User: How does this starting design, a 66-residue minibinder, sit on its target, an HNH domain-containing protein from Betaproteobacteria?

Target: MTPEQFVKQFRWSLETFQVAREAQFRCVYCGHSFFDSVDAWTQFNVDHLRPGSAGERDERAENKVAACWTCNKLKSNFDPGEGVAEANRDDLIGIAKEFIEKARQVRNAKVVAMREASRKLI

Starting design: SIDELLERFFQKAAETGSQQMLYDYALAAVFWRIYKKYVAAGKGNSEKGQKALAVLEKFLNKLKAA

Model: The binder has three helices and no reliable placement on the target, so its residues have no known partners. All structures and binding effects here are predicted by computation rather than measured. Each variant is compared with the baseline, the best design so far.

User: Does the Q19G+L22M+Y25E variant, with all its changes in helix 2, outperform the baseline at binding?

Model: No, it is predicted to underperform, and its placement stays uncertain. Glycine can loosen a helix and glutamate replaces an aromatic ring with a charge, but no contacts show which change matters.

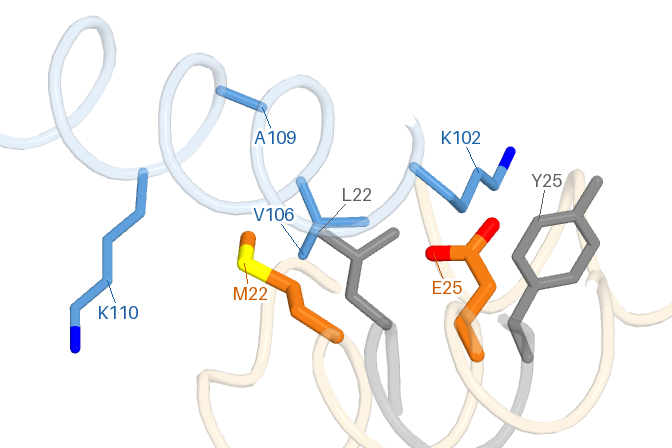
L22M+Y25E near target Lys102, Val106, Ala109 and Lys110, with old side chains gray, new ones orange and target residues blue. Here and below, any dashes link polar atoms that lie close in one sampled model; some don't hold up in repeat predictions, and the text doesn't count them.

User: Is Y23N+K58I, in helices 2 and 3, an upgrade for binding?

Model: No, it's predicted to be a sideways move. Exchanging a ring for a small amide and a charge for a hydrophobic branch leaves the binder without a settled position.

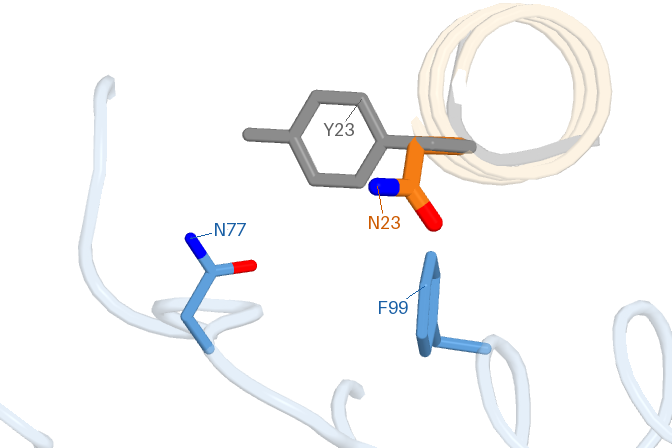
Y23N near target Asn77 and Phe99, with the old binder overlaid on the new pose.

User: Is binding better after F10W+R33K, in helices 1 and 2, or not?

Model: Not better; the prediction is about unchanged, with docking still unresolved. Both changes are conservative, keeping an aromatic ring and a positive charge, which may be why.

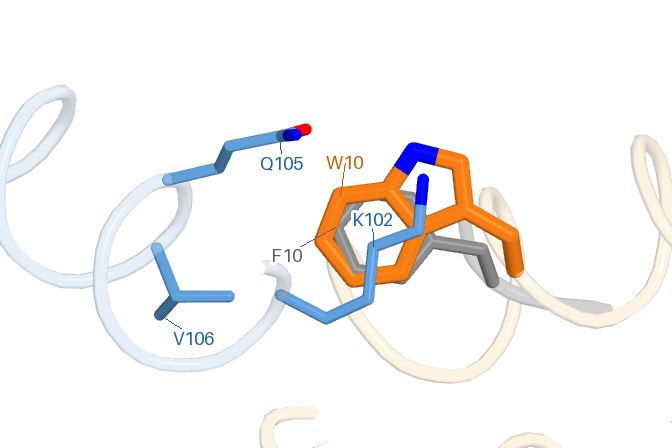
F10W beside target Lys102, Gln105 and Val106.

User: What's Y25F+A26N, in helix 2, likely to do to binding?

Model: Likely diminish it. Position 25 loses its hydroxyl, and position 26 becomes larger and polar. Asparagine suits helices less well than alanine, though there is no dependable interface to explain the loss.

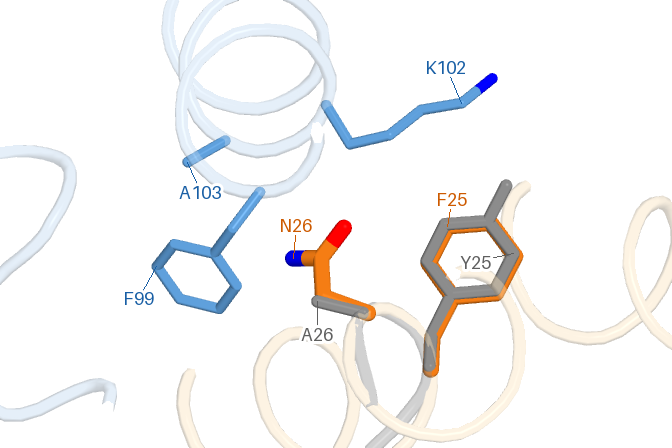
Y25F+A26N near target Phe99, Lys102 and Ala103, with the old binder overlaid.

User: Does the A14S+K51R variant, changing helices 1 and 3, outperform the baseline?

Model: No, they are predicted to perform alike. An added hydroxyl and a different positive side chain leave the placement unclear.

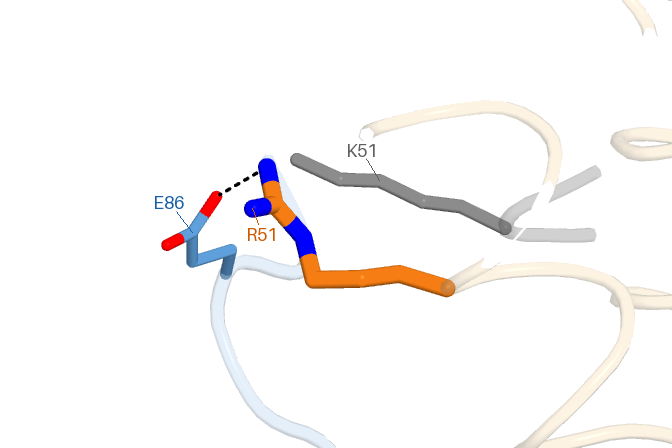
K51R beside target Glu86.

User: Is L27I+F59M, in helices 2 and 3, an upgrade?

Model: No, it's modelled as a sideways move. The binder can now be placed, but Ile27 only grazes target Phe99 and Met59 finds no lasting partner, so neither seems to add much. The start remains the baseline.

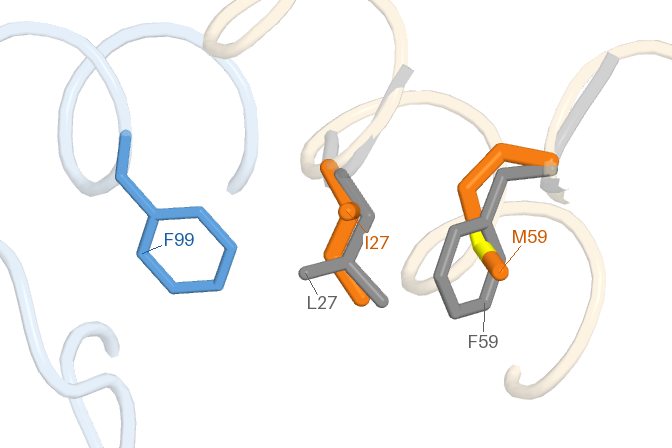
L27I+F59M with target Phe99 and the old binder overlaid.

User: Is binding better after Y25F+F31V, both in helix 2, or not?

Model: It's predicted to be worse. The variant drops a hydroxyl and trades a ring for a small branched side chain. With no trustworthy placement, contacts can't explain the decline.

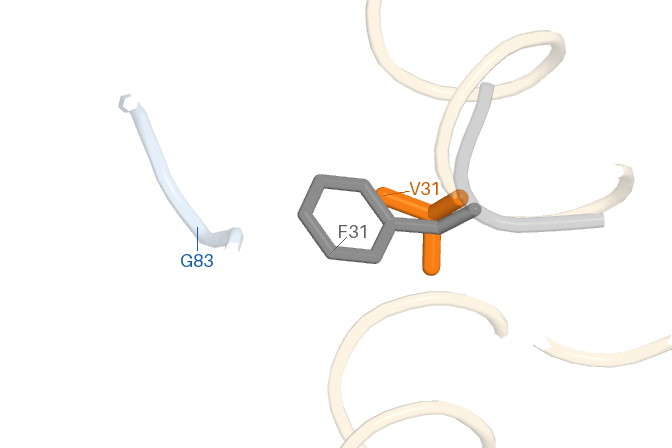
F31V near target Gly83, with the old binder overlaid.

User: What's F10P+A26K, in helices 1 and 2, likely to do to binding?

Model: Likely diminish it. Docking remains uncertain. Proline may disrupt helix 1, and lysine needs far more room than alanine, so either could contribute.

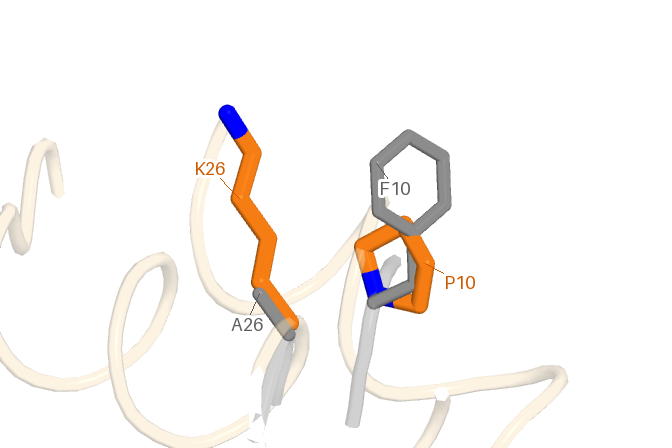
F10P+A26K with the old binder overlaid and no target residue close enough to draw.

User: Does the F10L+A40E variant, also in helices 1 and 2, outperform the baseline?

Model: No, their computed binding is similar. Leucine keeps position 10 hydrophobic and glutamate adds a negative charge, but no definite interface emerges.

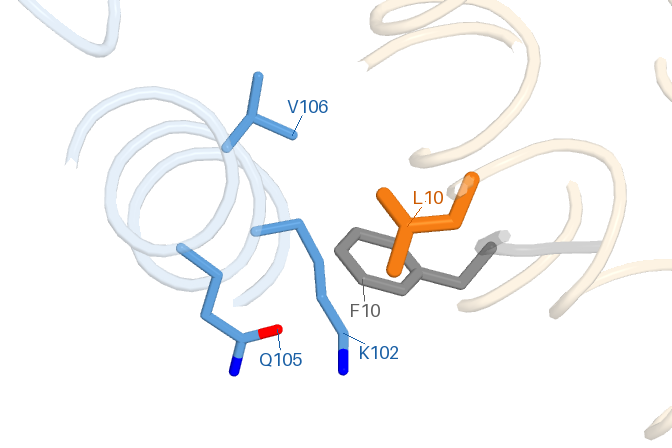
F10L beside target Lys102, Gln105 and Val106.

User: Is Y25R+L27R, which puts two arginines in helix 2, an upgrade?

Model: Yes, it's a large predicted upgrade and becomes the baseline. Arg27 lies against target loop residues Phe78 and Glu82, forming a salt bridge with the latter. Arg25 sits near target Lys102, a potentially repulsive pairing. The bridge may help locate the binder, though neither change is tested alone.

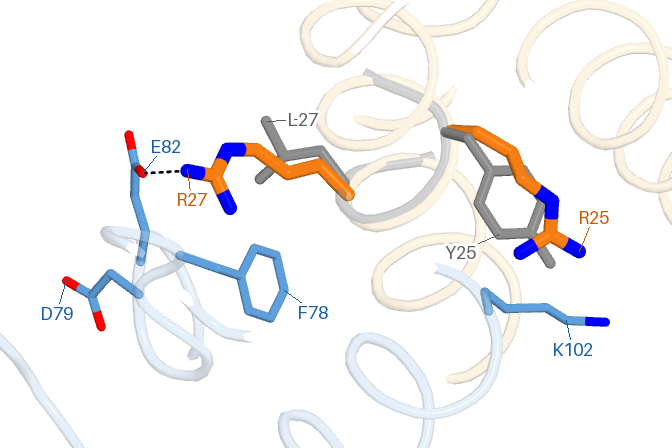
Y25R+L27R near target Phe78, Asp79, Glu82 and Lys102, with the old binder overlaid.

User: Is binding better after Y23V+A26K, or not?

Model: In the baseline, Tyr23 hydrogen-bonds to target Asn77 and touches Phe99, while Ala26 nestles against target Phe78 and Phe99. Predicted binding is far worse after the changes, and the binder loses its defined position. Valine cannot make that hydrogen bond, and a long, charged lysine probably fits poorly against two aromatic rings.

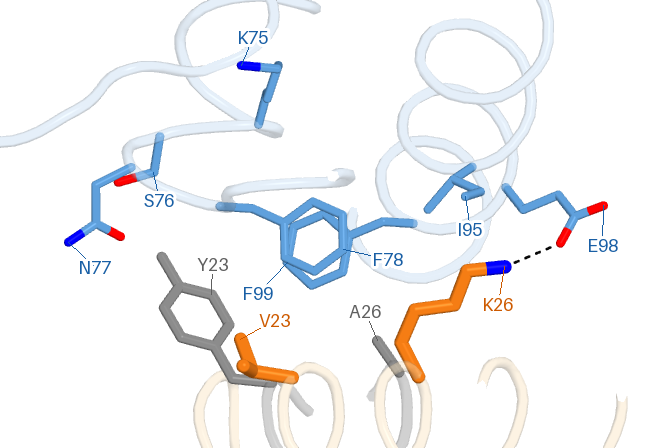
Y23V+A26K near target Asn77, Phe78, Ile95, Glu98 and Phe99.

User: What's L22E+Y23F likely to do to binding?

Model: Leu22 rests on Phe99 and Ala103 of the target helix, and Tyr23 has its bond to target Asn77. The changes likely diminish binding greatly, and the placement again becomes unreliable. Glutamate brings charge to a hydrophobic patch, while phenylalanine lacks the bonding hydroxyl; either may be responsible.

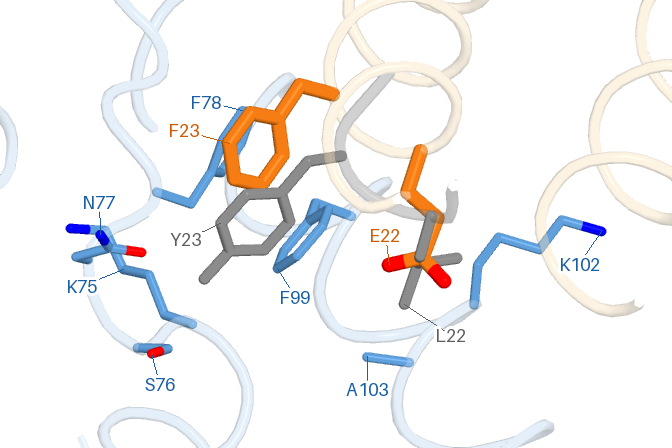
L22E+Y23F near target Asn77, Phe78, Phe99, Lys102 and Ala103.

User: Does the E7Y+R27V+F31A variant outperform the baseline?

Model: Beforehand, Glu7 in helix 1 brushes target Lys102, Arg27 bridges to target Glu82, and Phe31 leans on target Gly83. Yes, the variant is predicted to outperform by a wide margin, and all three changes carry forward.

Val27 touches target Glu82, while Tyr7 and Ala31 have no steady partners. Tyr23 gives up its bond to target Asn77 and contact with Phe99, instead bonding to Glu82 and meeting Phe78. Binder Val55 in helix 3 reaches target Gly83, though Phe10 leaves target Gln105. Smaller side chains at 27 and 31 may let the target loop settle against helices 2 and 3.

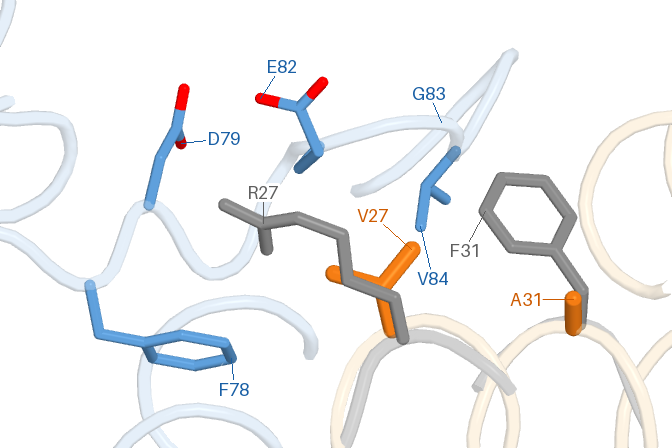
R27V+F31A beside target Phe78, Asp79, Glu82, Gly83 and Val84.

User: Is Y7E+V27R an upgrade?

Model: This reverts Tyr7, which has no regular contact, and Val27, which touches target Glu82. No, it's a large predicted downgrade. Arg27 regains its salt bridge, but Tyr23 loses its bond to target Glu82 and Val55 leaves target Gly83. Ala31 is still present, so it can't deliver the previous gain alone. Arginine's bulk may cost more than its bridge provides.

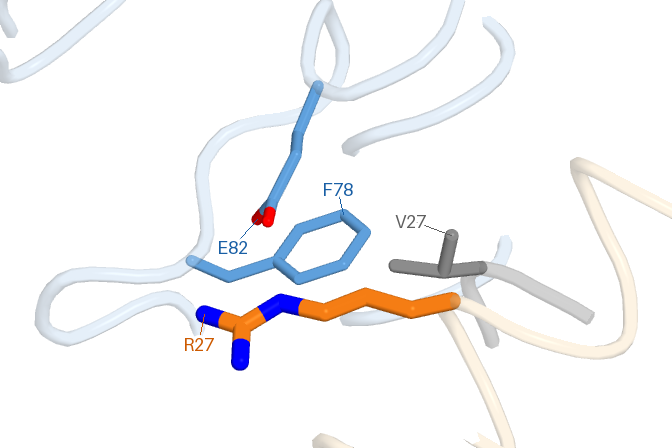
V27R beside target Phe78 and Glu82.

User: Is binding better after Q19S+V27N+K48Y, or not?

Model: Gln19 skims target Leu74, Ser76 and Phe99, Val27 meets target Glu82, and Lys48 in helix 3 forms a salt bridge with target Glu86. Binding is predicted to be worse afterward.

Ser19 has no steady contact, Asn27 touches target Glu82 and Gly83, and Tyr48 hydrogen-bonds to Glu86. Tyr23 switches its bonding from target Glu82 to Ser76 and the Asn77 backbone. The lost charge pair or the polar side chain at 27 could outweigh these new bonds.

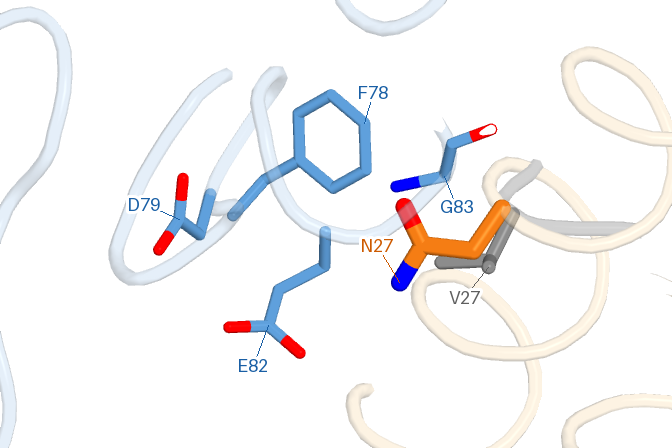
V27N beside target Phe78, Asp79, Glu82 and Gly83.

User: What's F10P+A26V+V27I likely to do to binding?

Model: Phe10 lies across target Lys102 and Val106, Ala26 against target Phe78 and Phe99, and Val27 against target Glu82. The changes likely diminish binding sharply. Pro10 loses the ring's contacts, Val26 keeps both aromatic partners, and Ile27 meets target Phe78 instead. Proline probably distorts helix 1, consistent with the earlier F10P variant, although both variants also enlarge position 26.

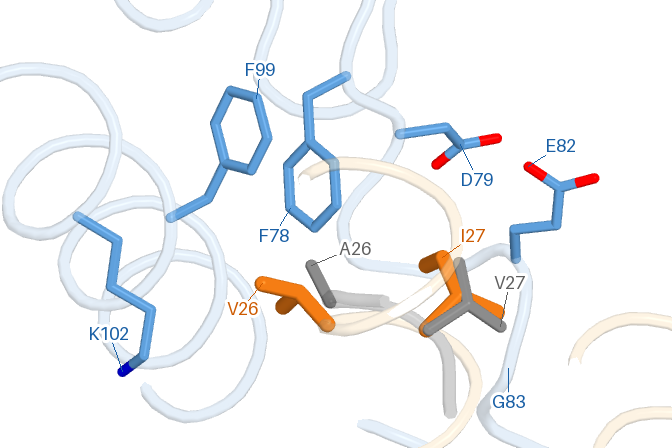
A26V+V27I near target Phe78, Glu82, Gly83, Phe99 and Lys102.

User: Does the Y7E+Y23K variant outperform the baseline?

Model: Tyr7 has no lasting partner, while Tyr23 touches target Asn77, Phe78 and Glu82 and hydrogen-bonds to that glutamate. Yes, the variant is predicted to outperform, and it becomes the baseline.

Glu7 also lacks a steady contact, and Lys23 lies against target Phe78 and Phe99. The binder shifts: Arg25 forms a salt bridge with target Glu98, despite nearing Lys102, and Phe10 gains target Gln105. Binder Ala26, Val27 and Ile34 lose target Phe78, Glu82 and Val84, respectively. Lysine's flexible carbon chain and positive tip can both suit aromatic rings, so position 23 is the likelier cause, though it isn't isolated.

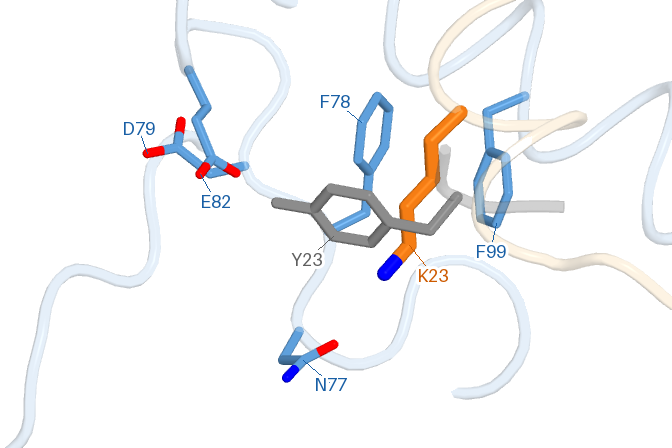
Y23K beside target Asn77, Phe78, Asp79, Glu82 and Phe99.

User: Is V27I+F59W an upgrade?

Model: Val27 now rests on target Val84, and Phe59 covers target Gly83 and Val84. No, it's a predicted downgrade. Both larger replacements keep those partners, but Val55 loses target Val84, and Lys58 loses its hydrogen bond to the target's Gly83 backbone. The extra bulk may hold helix 3 away from the loop.

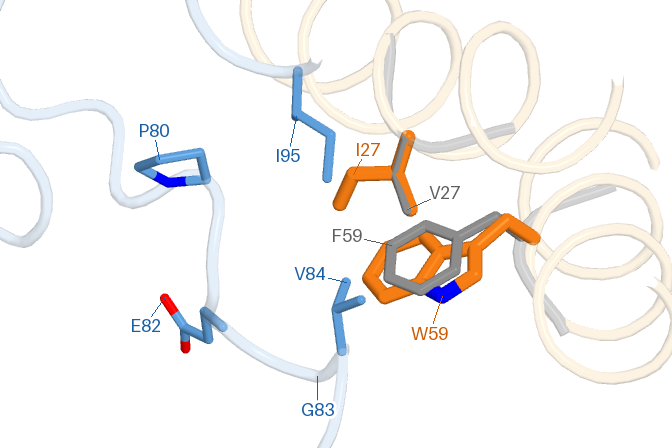
V27I+F59W near target Pro80, Glu82, Gly83, Val84 and Ile95.

User: Is binding better after F10W+A14K+Q19D, or not?

Model: Phe10 contacts target Lys102, Gln105 and Val106, while Ala14 just reaches target Val106 and Gln19 grazes target Phe99. Predicted binding is worse with the changes.

Trp10 and Lys14 keep the same partners, and Asp19 gains a salt bridge with target Arg107. The binder shifts, adding contacts such as a Lys23 bond to target Asn77, but Arg25 loses its bridge to target Glu98, Ala26 leaves that residue, and Val27 leaves target Val84. The new contacts may come at the expense of more useful ones.

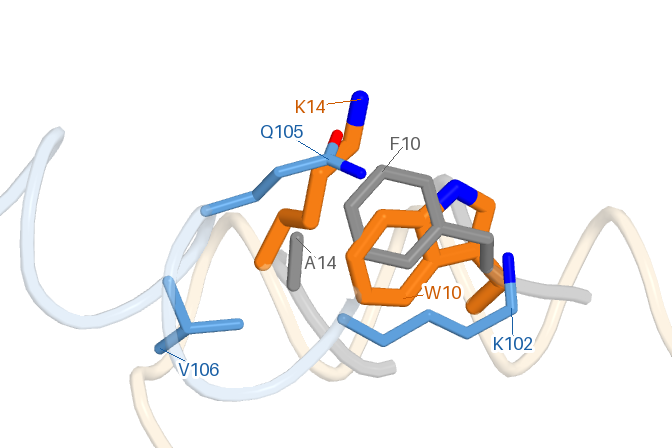
F10W+A14K beside target Lys102, Gln105 and Val106.

User: Which design is best overall?

Model: The one carrying Y23K+Y25R+L27V+F31A relative to the start. Its predicted binding is far better, and its interface is modelled with confidence.

Final design: SIDELLERFFQKAAETGSQQMLKDRAVAAVAWRIYKKYVAAGKGNSEKGQKALAVLEKFLNKLKAA

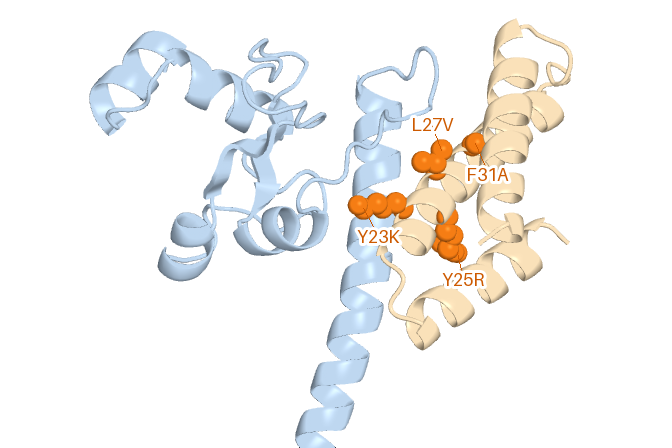
The final complex, with the target pale blue, the binder pale orange and side chains that differ from the start as orange spheres.

User: What does this target want from a binder?

Model: The predictions favor covering both a target helix and the neighboring loop. Along the helix, binder Phe10 lays a hydrophobic ring over Lys102, Gln105 and Val106, and binder Leu22 meets Phe99. Binder Lys23 spans target Phe78 and Phe99, while Arg25 offers a positive charge to target Glu98. Small side chains complete this face: Ala26 and Ala29 against target Glu98, and Val30 against target Ile95.

At the loop, they favor compact Val27, together with hydrophobic Val55 and Phe59, around target Val84. Binder Lys58 bonds to the target's Gly83 backbone, and Lys51 pairs with target Glu86.

They disfavor proline at binder position 10, a negative charge at 22, the larger side chains tried at 26, and extra bulk at 27 and 59. Since the changes come in groups, these are inferences. An added salt bridge is expected to help only when the surrounding fit survives.